# Mutating a nanobody against the response regulator TmoT

The starting design is a nanobody modelled against the bacterial response regulator TmoT, with its CDR2 loop making most of the contacts.

Target sequence: MSEEIDIEIVDDDESLCRALARLLRAAGYRNIHQSNSAEDFLLAAGRRNPSLLILDVRLPGMSGIDLLEHLRSTGSRIPVVLISSHDEELRRARDMHYDPVAFLSKPFEERDLLSVIHSINP

Starting nanobody: QVQLVESGGGLVQPGRSLRLSCAASGYISPDHGRAWYRQAPGKQRELVASIYGSGYTLYADSVKGRFTISRDNGKNTVYLQMNSLKPEDTAVYYCNVPARDYWGQGTQVTVSS

Numbering runs sequentially along each chain. All structures and outcomes here come from computation, not from measured affinities.

In CDR2, Tyr52 lies against the target's Met62, Asp66, Glu69 and His70, hydrogen-bonding to the histidine. Ser54 hydrogen-bonds to target Asp66, while Tyr56 bonds to target Glu39 and covers Gly61 and Met62. In CDR1, Asp31 rests on target Met96 and the Gly33 backbone bonds to target Glu69. CDR3's Pro98 and Ala99 meet the target's Ser73 and Tyr98, respectively.

Each candidate is built from, and compared with, the current lead, initially this design.

## D31E, S54G and Y56W

Problem: How does the nanobody fare with D31E in CDR1 and S54G and Y56W in CDR2?

Solution: The combination is expected to hurt. Glu31 gains a salt bridge to target Arg92, and the Gly53 backbone bonds to target Glu69. However, Gly54 holds target Asp66 only through its backbone, and Trp56 packs more widely but loses the bond to target Glu39. The missing hydroxyls may outweigh the gains.

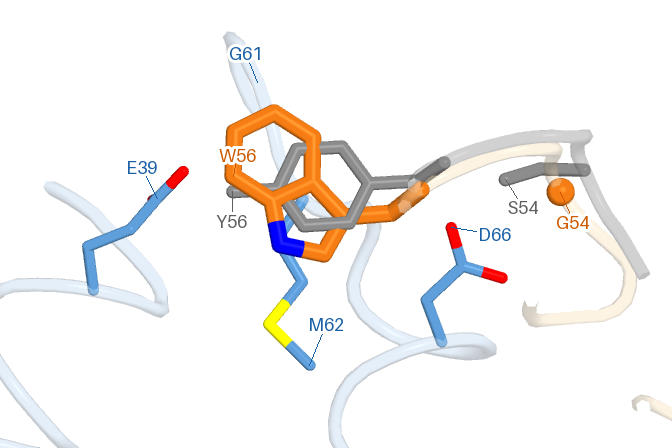
Y56W and S54G, old side chains gray and new ones orange, beside target Glu39, Gly61, Met62 and Asp66 in blue. Here and below, any dashes link polar atoms that lie close in one sampled model; the discussion ignores those that don't recur across predictions.

## G33S and S54P

Problem: What follows from G33S in CDR1 with S54P in CDR2?

Solution: Binding is predicted to diminish sharply, and no reliable pose emerges. Proline has neither a hydroxyl nor a backbone NH to offer target Asp66, a plausible cause, though Ser33 is not tested separately.

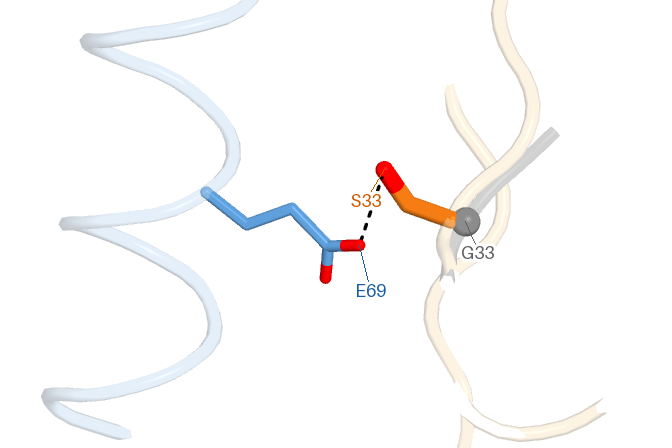
G33S beside target Glu69.

## H32P, G33Y and Y56R

Problem: What if CDR1 takes H32P and G33Y, and CDR2 takes Y56R?

Solution: This candidate is predicted to be strongly deleterious, and cannot be placed with confidence. Proline and tyrosine may distort or crowd the backbone that bonded to target Glu69, while Arg56 removes the ring over target Gly61 and Met62.

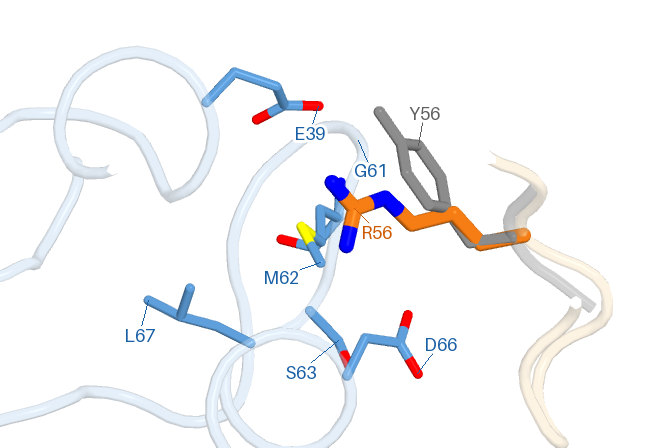
Y56R, overlaid on the lead's pose, near target Glu39, Gly61, Met62 and Asp66.

## D31Y, Y52V and L58R

Problem: How does D31Y in CDR1 combine with Y52V and L58R in CDR2?

Solution: Together they are expected to hurt badly, leaving the pose uncertain. Leu58 only grazed target His70, but Tyr52 was central. Valine probably cannot span its patch, and has no hydroxyl for that histidine.

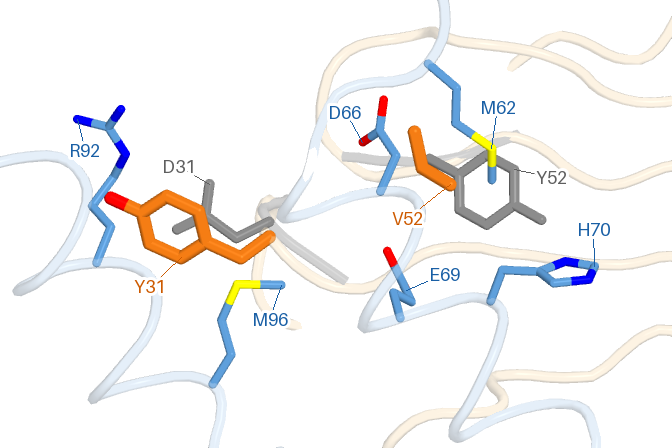
Y52V and D31Y, overlaid on the lead's pose, near target Met62, His70, Arg92 and Met96.

## Y52T, G53L and Y56E

Problem: What happens when CDR2 carries Y52T, G53L and Y56E?

Solution: A large loss of binding is predicted, with no dependable pose. Both rings covering target Met62 disappear, and Glu56 may repel target Glu39. The effect of leucine replacing the lightly engaged Gly53 cannot be separated out.

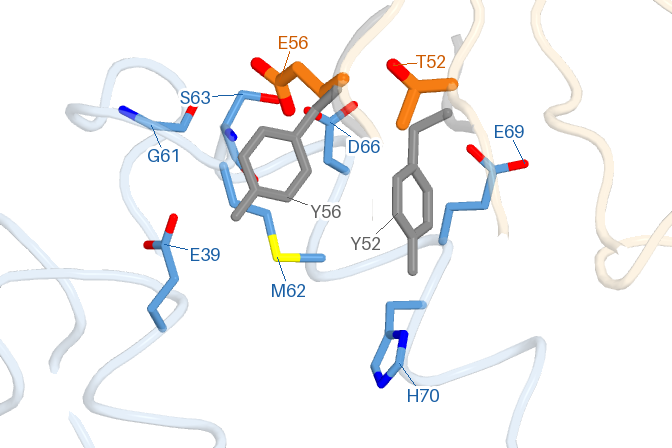
Y52T and Y56E, overlaid on the lead's pose, near target Glu39, Met62, Asp66 and His70.

## S29N, G33S and R100K

Problem: What comes of S29N and G33S in CDR1 with R100K in CDR3?

Solution: The set is predicted to be beneficial and becomes the current lead. Ser33 keeps the backbone bond to target Glu69 and adds one from its hydroxyl. Asn29 brushes target Met96, and Lys100, like the arginine, makes no lasting contact. Tyr56 gains packing on target Glu39, while Tyr52 and Pro98 ease off target Glu69 and Ser73. The added bond may contribute, and serine's fit here points to proline in the earlier G33S and S54P pairing.

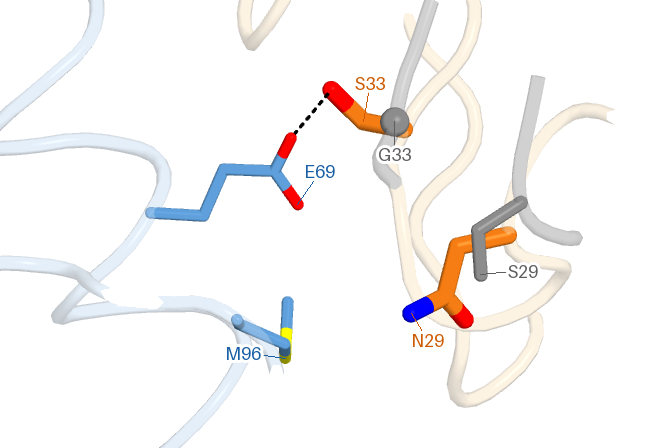
G33S and S29N beside target Glu69 and Met96.

## D31N and S33W

Problem: How does CDR1 respond to D31N and S33W?

Solution: The pair is expected to hurt severely, and yields no trustworthy pose. In the lead, Asp31 forms a salt bridge with target Arg92, which neutral asparagine cannot replace. Tryptophan is probably too bulky where Ser33 approached target Glu69.

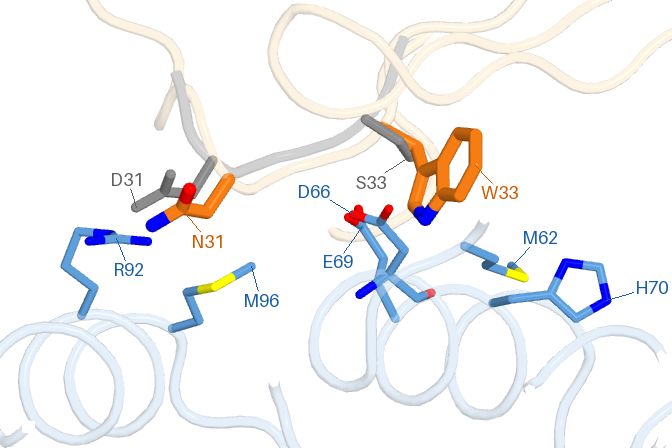
S33W and D31N, overlaid on the lead's pose, near target Glu69, His70, Arg92 and Met96.

## D31N and S54T

Problem: What about D31N with S54T in CDR2?

Solution: These conservative mutations are predicted to diminish binding greatly. Asn31 stays on target Met96 but loses the salt bridge to Arg92, and His32 loses a hydrogen bond to target Tyr98. Thr54 still bonds to target Asp66 and adds packing, so the lost charge is the likelier cause.

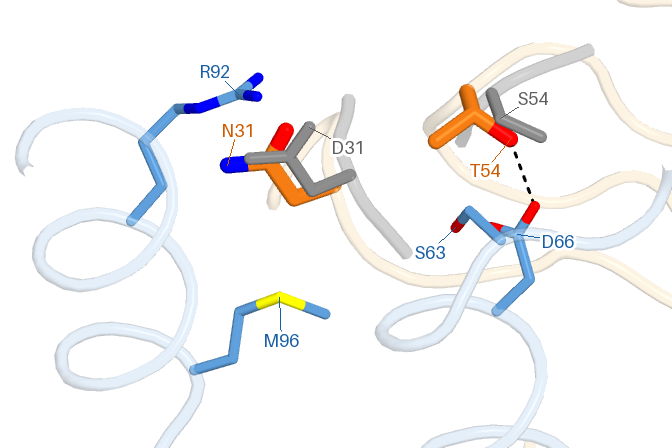
D31N and S54T beside target Ser63, Asp66, Arg92 and Met96.

## Y52A and Y56N

Problem: What is the effect of Y52A and Y56N in CDR2?

Solution: The effect is predicted to be highly deleterious, with no convincing pose. These short side chains probably uncover target Met62 and forfeit the bonds to His70 and Glu39. With nothing else changed, at least one tyrosine appears important.

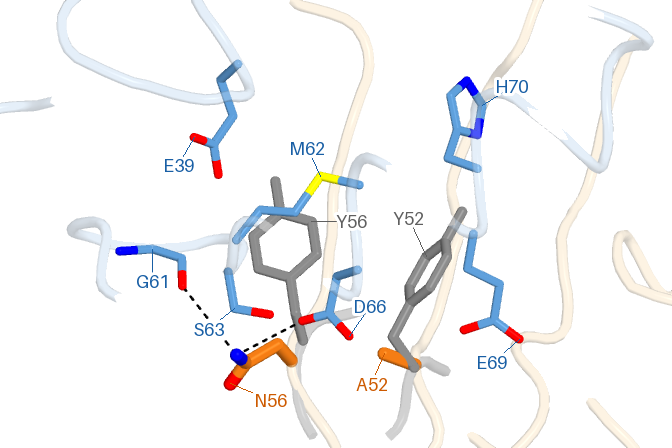
Y56N and Y52A near target Glu39, Met62, Asp66 and His70.

## H32G and S33P

Problem: Where do H32G and S33P in CDR1 lead?

Solution: Predicted binding falls steeply, and the placement becomes unreliable. Glycine removes the side chain that lay on target Met96 and bonded to Tyr98. Proline lacks both the NH and the hydroxyl that Ser33 could donate to target Glu69.

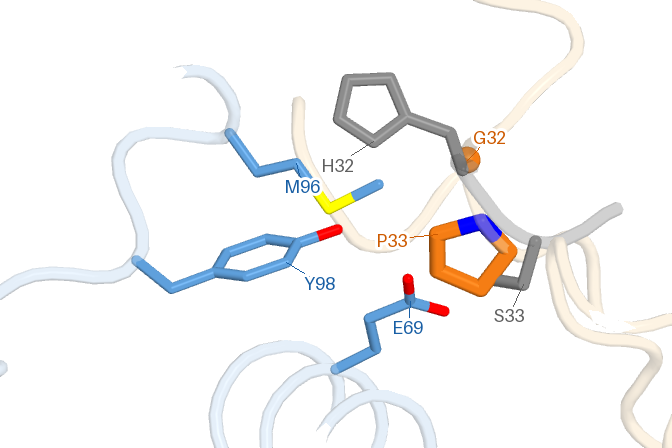
S33P and H32G near target Glu69, Met96 and Tyr98.

## S33G and G53Y

Problem: What results from S33G in CDR1 with G53Y in CDR2?

Solution: They are predicted to boost binding greatly, and both carry into the new lead. Gly53 only skimmed target Asp66, whereas Tyr53 packs against the target's Ile65, Arg92 and Met96, with backbone bonds to Asp66 and Glu69. Gly33 retains just its backbone bond to target Glu69. Asn29 and His32 now bond to the target backbone at Asp95 and Met96, respectively. The ring plausibly fills unused space, although restoring glycine may also matter.

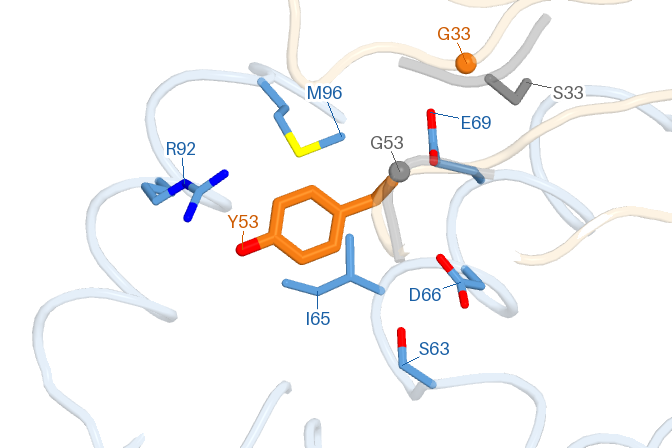
G53Y and S33G among target Ile65, Asp66, Glu69, Arg92 and Met96.

## Y53L, S54H and Y56V

Problem: How does CDR2 do with Y53L, S54H and Y56V?

Solution: The trio is expected to hurt considerably, and no credible pose remains. Leucine and valine replace the rings on target Ile65 and Met62, and histidine may crowd target Asp66 where serine bonded. Any of these could be responsible.

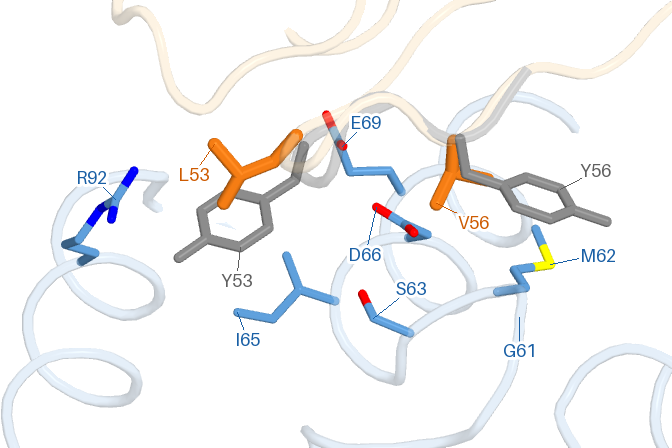
Y53L and Y56V, overlaid on the lead's pose, near target Gly61, Met62, Ile65 and Arg92.

## D31Y and S54T

Problem: What does D31Y in CDR1 do alongside S54T in CDR2?

Solution: This pairing is predicted to be markedly deleterious. Tyr31 packs on target Arg92 and Met96 without the salt bridge. Thr54 keeps its side-chain bond to target Asp66 but not the backbone one. Tyr53 also loses its backbone bonds and its contact with target Ile65, suggesting a displaced loop.

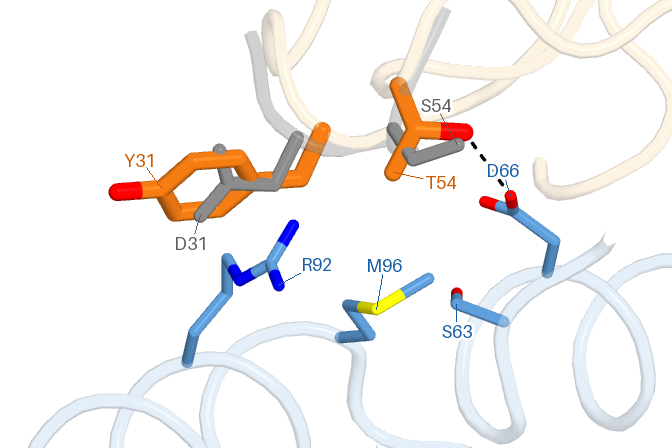
D31Y and S54T near target Ser63, Asp66, Arg92 and Met96.

## D31S and L58R

Problem: And D31S in CDR1 with L58R in CDR2?

Solution: Binding is expected to suffer heavily. Ser31 touches target Arg92 and Met96 but offers no charge. Leu58 rests on target His70 in this lead, whereas Arg58 only grazes it. Asn29 and His32 lose their bonds to the target backbone, hinting that Asp31 helps position CDR1.

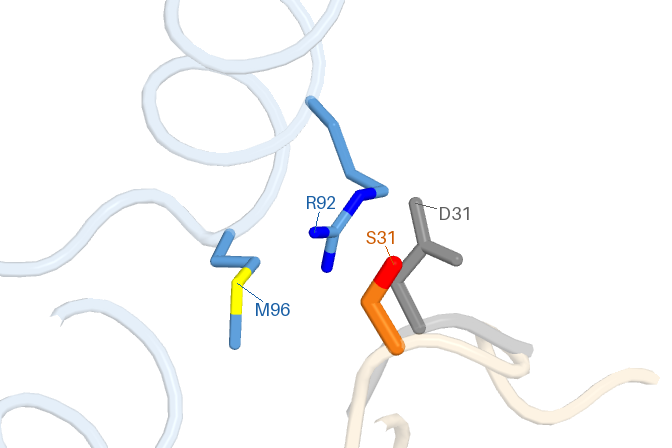
D31S beside target Arg92 and Met96.

## D31L and A99V

Problem: What changes with D31L in CDR1 and A99V in CDR3?

Solution: They are predicted to diminish binding substantially. Val99 meets target Tyr98 as alanine did. Leu31 spreads over target Arg92, Asp95 and Met96, but this packing apparently cannot replace the salt bridge. Tyr53 also leaves target Ile65, and Ser54 loses its backbone bond to target Asp66.

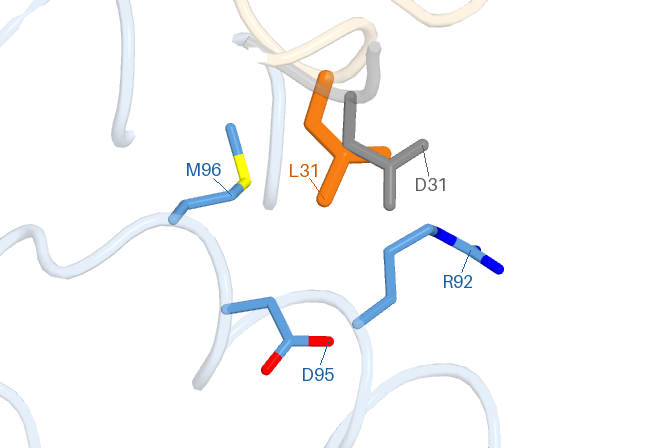
D31L beside target Arg92, Asp95 and Met96.

## H32N and P98L

Problem: How do H32N in CDR1 and P98L in CDR3 perform?

Solution: They are expected to help, and this candidate takes the lead. Asn32 preserves histidine's packing and backbone-directed bond at target Met96, and exchanges packing on target Tyr98 for a hydrogen bond. Leu98 trades proline's contact with target Ser73 for packing on Glu69 and a backbone bond to target Tyr98. Ala99 gains target Arg72 and Ser73. A better-seated CDR3 may outweigh framework Lys75 approaching the like-charged target Arg92, though neither mutation is tested alone.

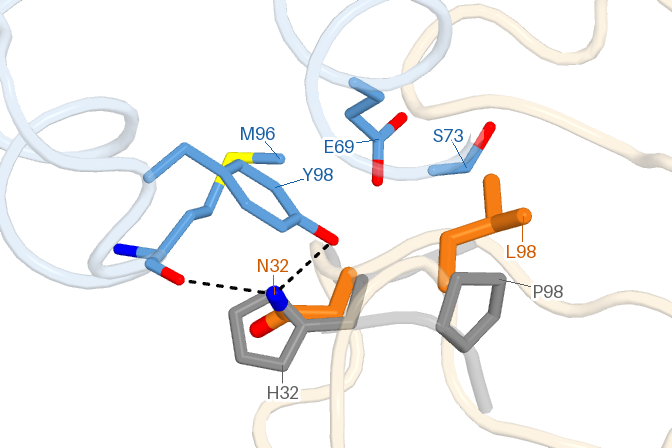
H32N and P98L near target Glu69, Ser73, Met96 and Tyr98.

## What TmoT wants from a binder

This last lead is the best overall. It carries S29N, H32N, G53Y, P98L and R100K, has a confidently modelled interface, and is predicted to bind far better than the start.

Final nanobody: QVQLVESGGGLVQPGRSLRLSCAASGYINPDNGRAWYRQAPGKQRELVASIYYSGYTLYADSVKGRFTISRDNGKNTVYLQMNSLKPEDTAVYYCNVLAKDYWGQGTQVTVSS

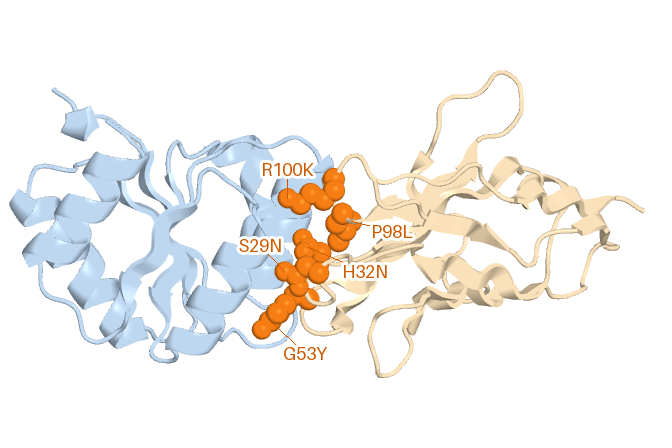
The final complex, target pale blue and nanobody pale orange, with side chains that differ from the start as orange spheres.

The predictions favor an aromatic CDR2, with Tyr52 on target Met62 and His70, Tyr53 on target Ile65, Arg92 and Met96, and Tyr56 reaching target Glu39. The target's acidic Asp66 and Glu69 suit hydrogen-bond donors, supplied by Ser54 and the backbones of Gly33 and Tyr53.

In CDR1, they favor Asp31 opposite target Arg92. Every candidate replacing it fares worse, even the one with a salt-bridging glutamate, though all carry other mutations. Polar Asn29 and Asn32 suit the target backbone at Asp95 and Met96. In CDR3, Leu98, Ala99 and Lys100 gather around the target's Tyr98, with the lysine now bonding to the target backbone at Met96 and His97.

With the caution that mutations always come in groups, the predictions argue against removing the CDR2 tyrosines, neutralizing Asp31, replacing Ser54, or putting proline or a bulky ring at binder position 33.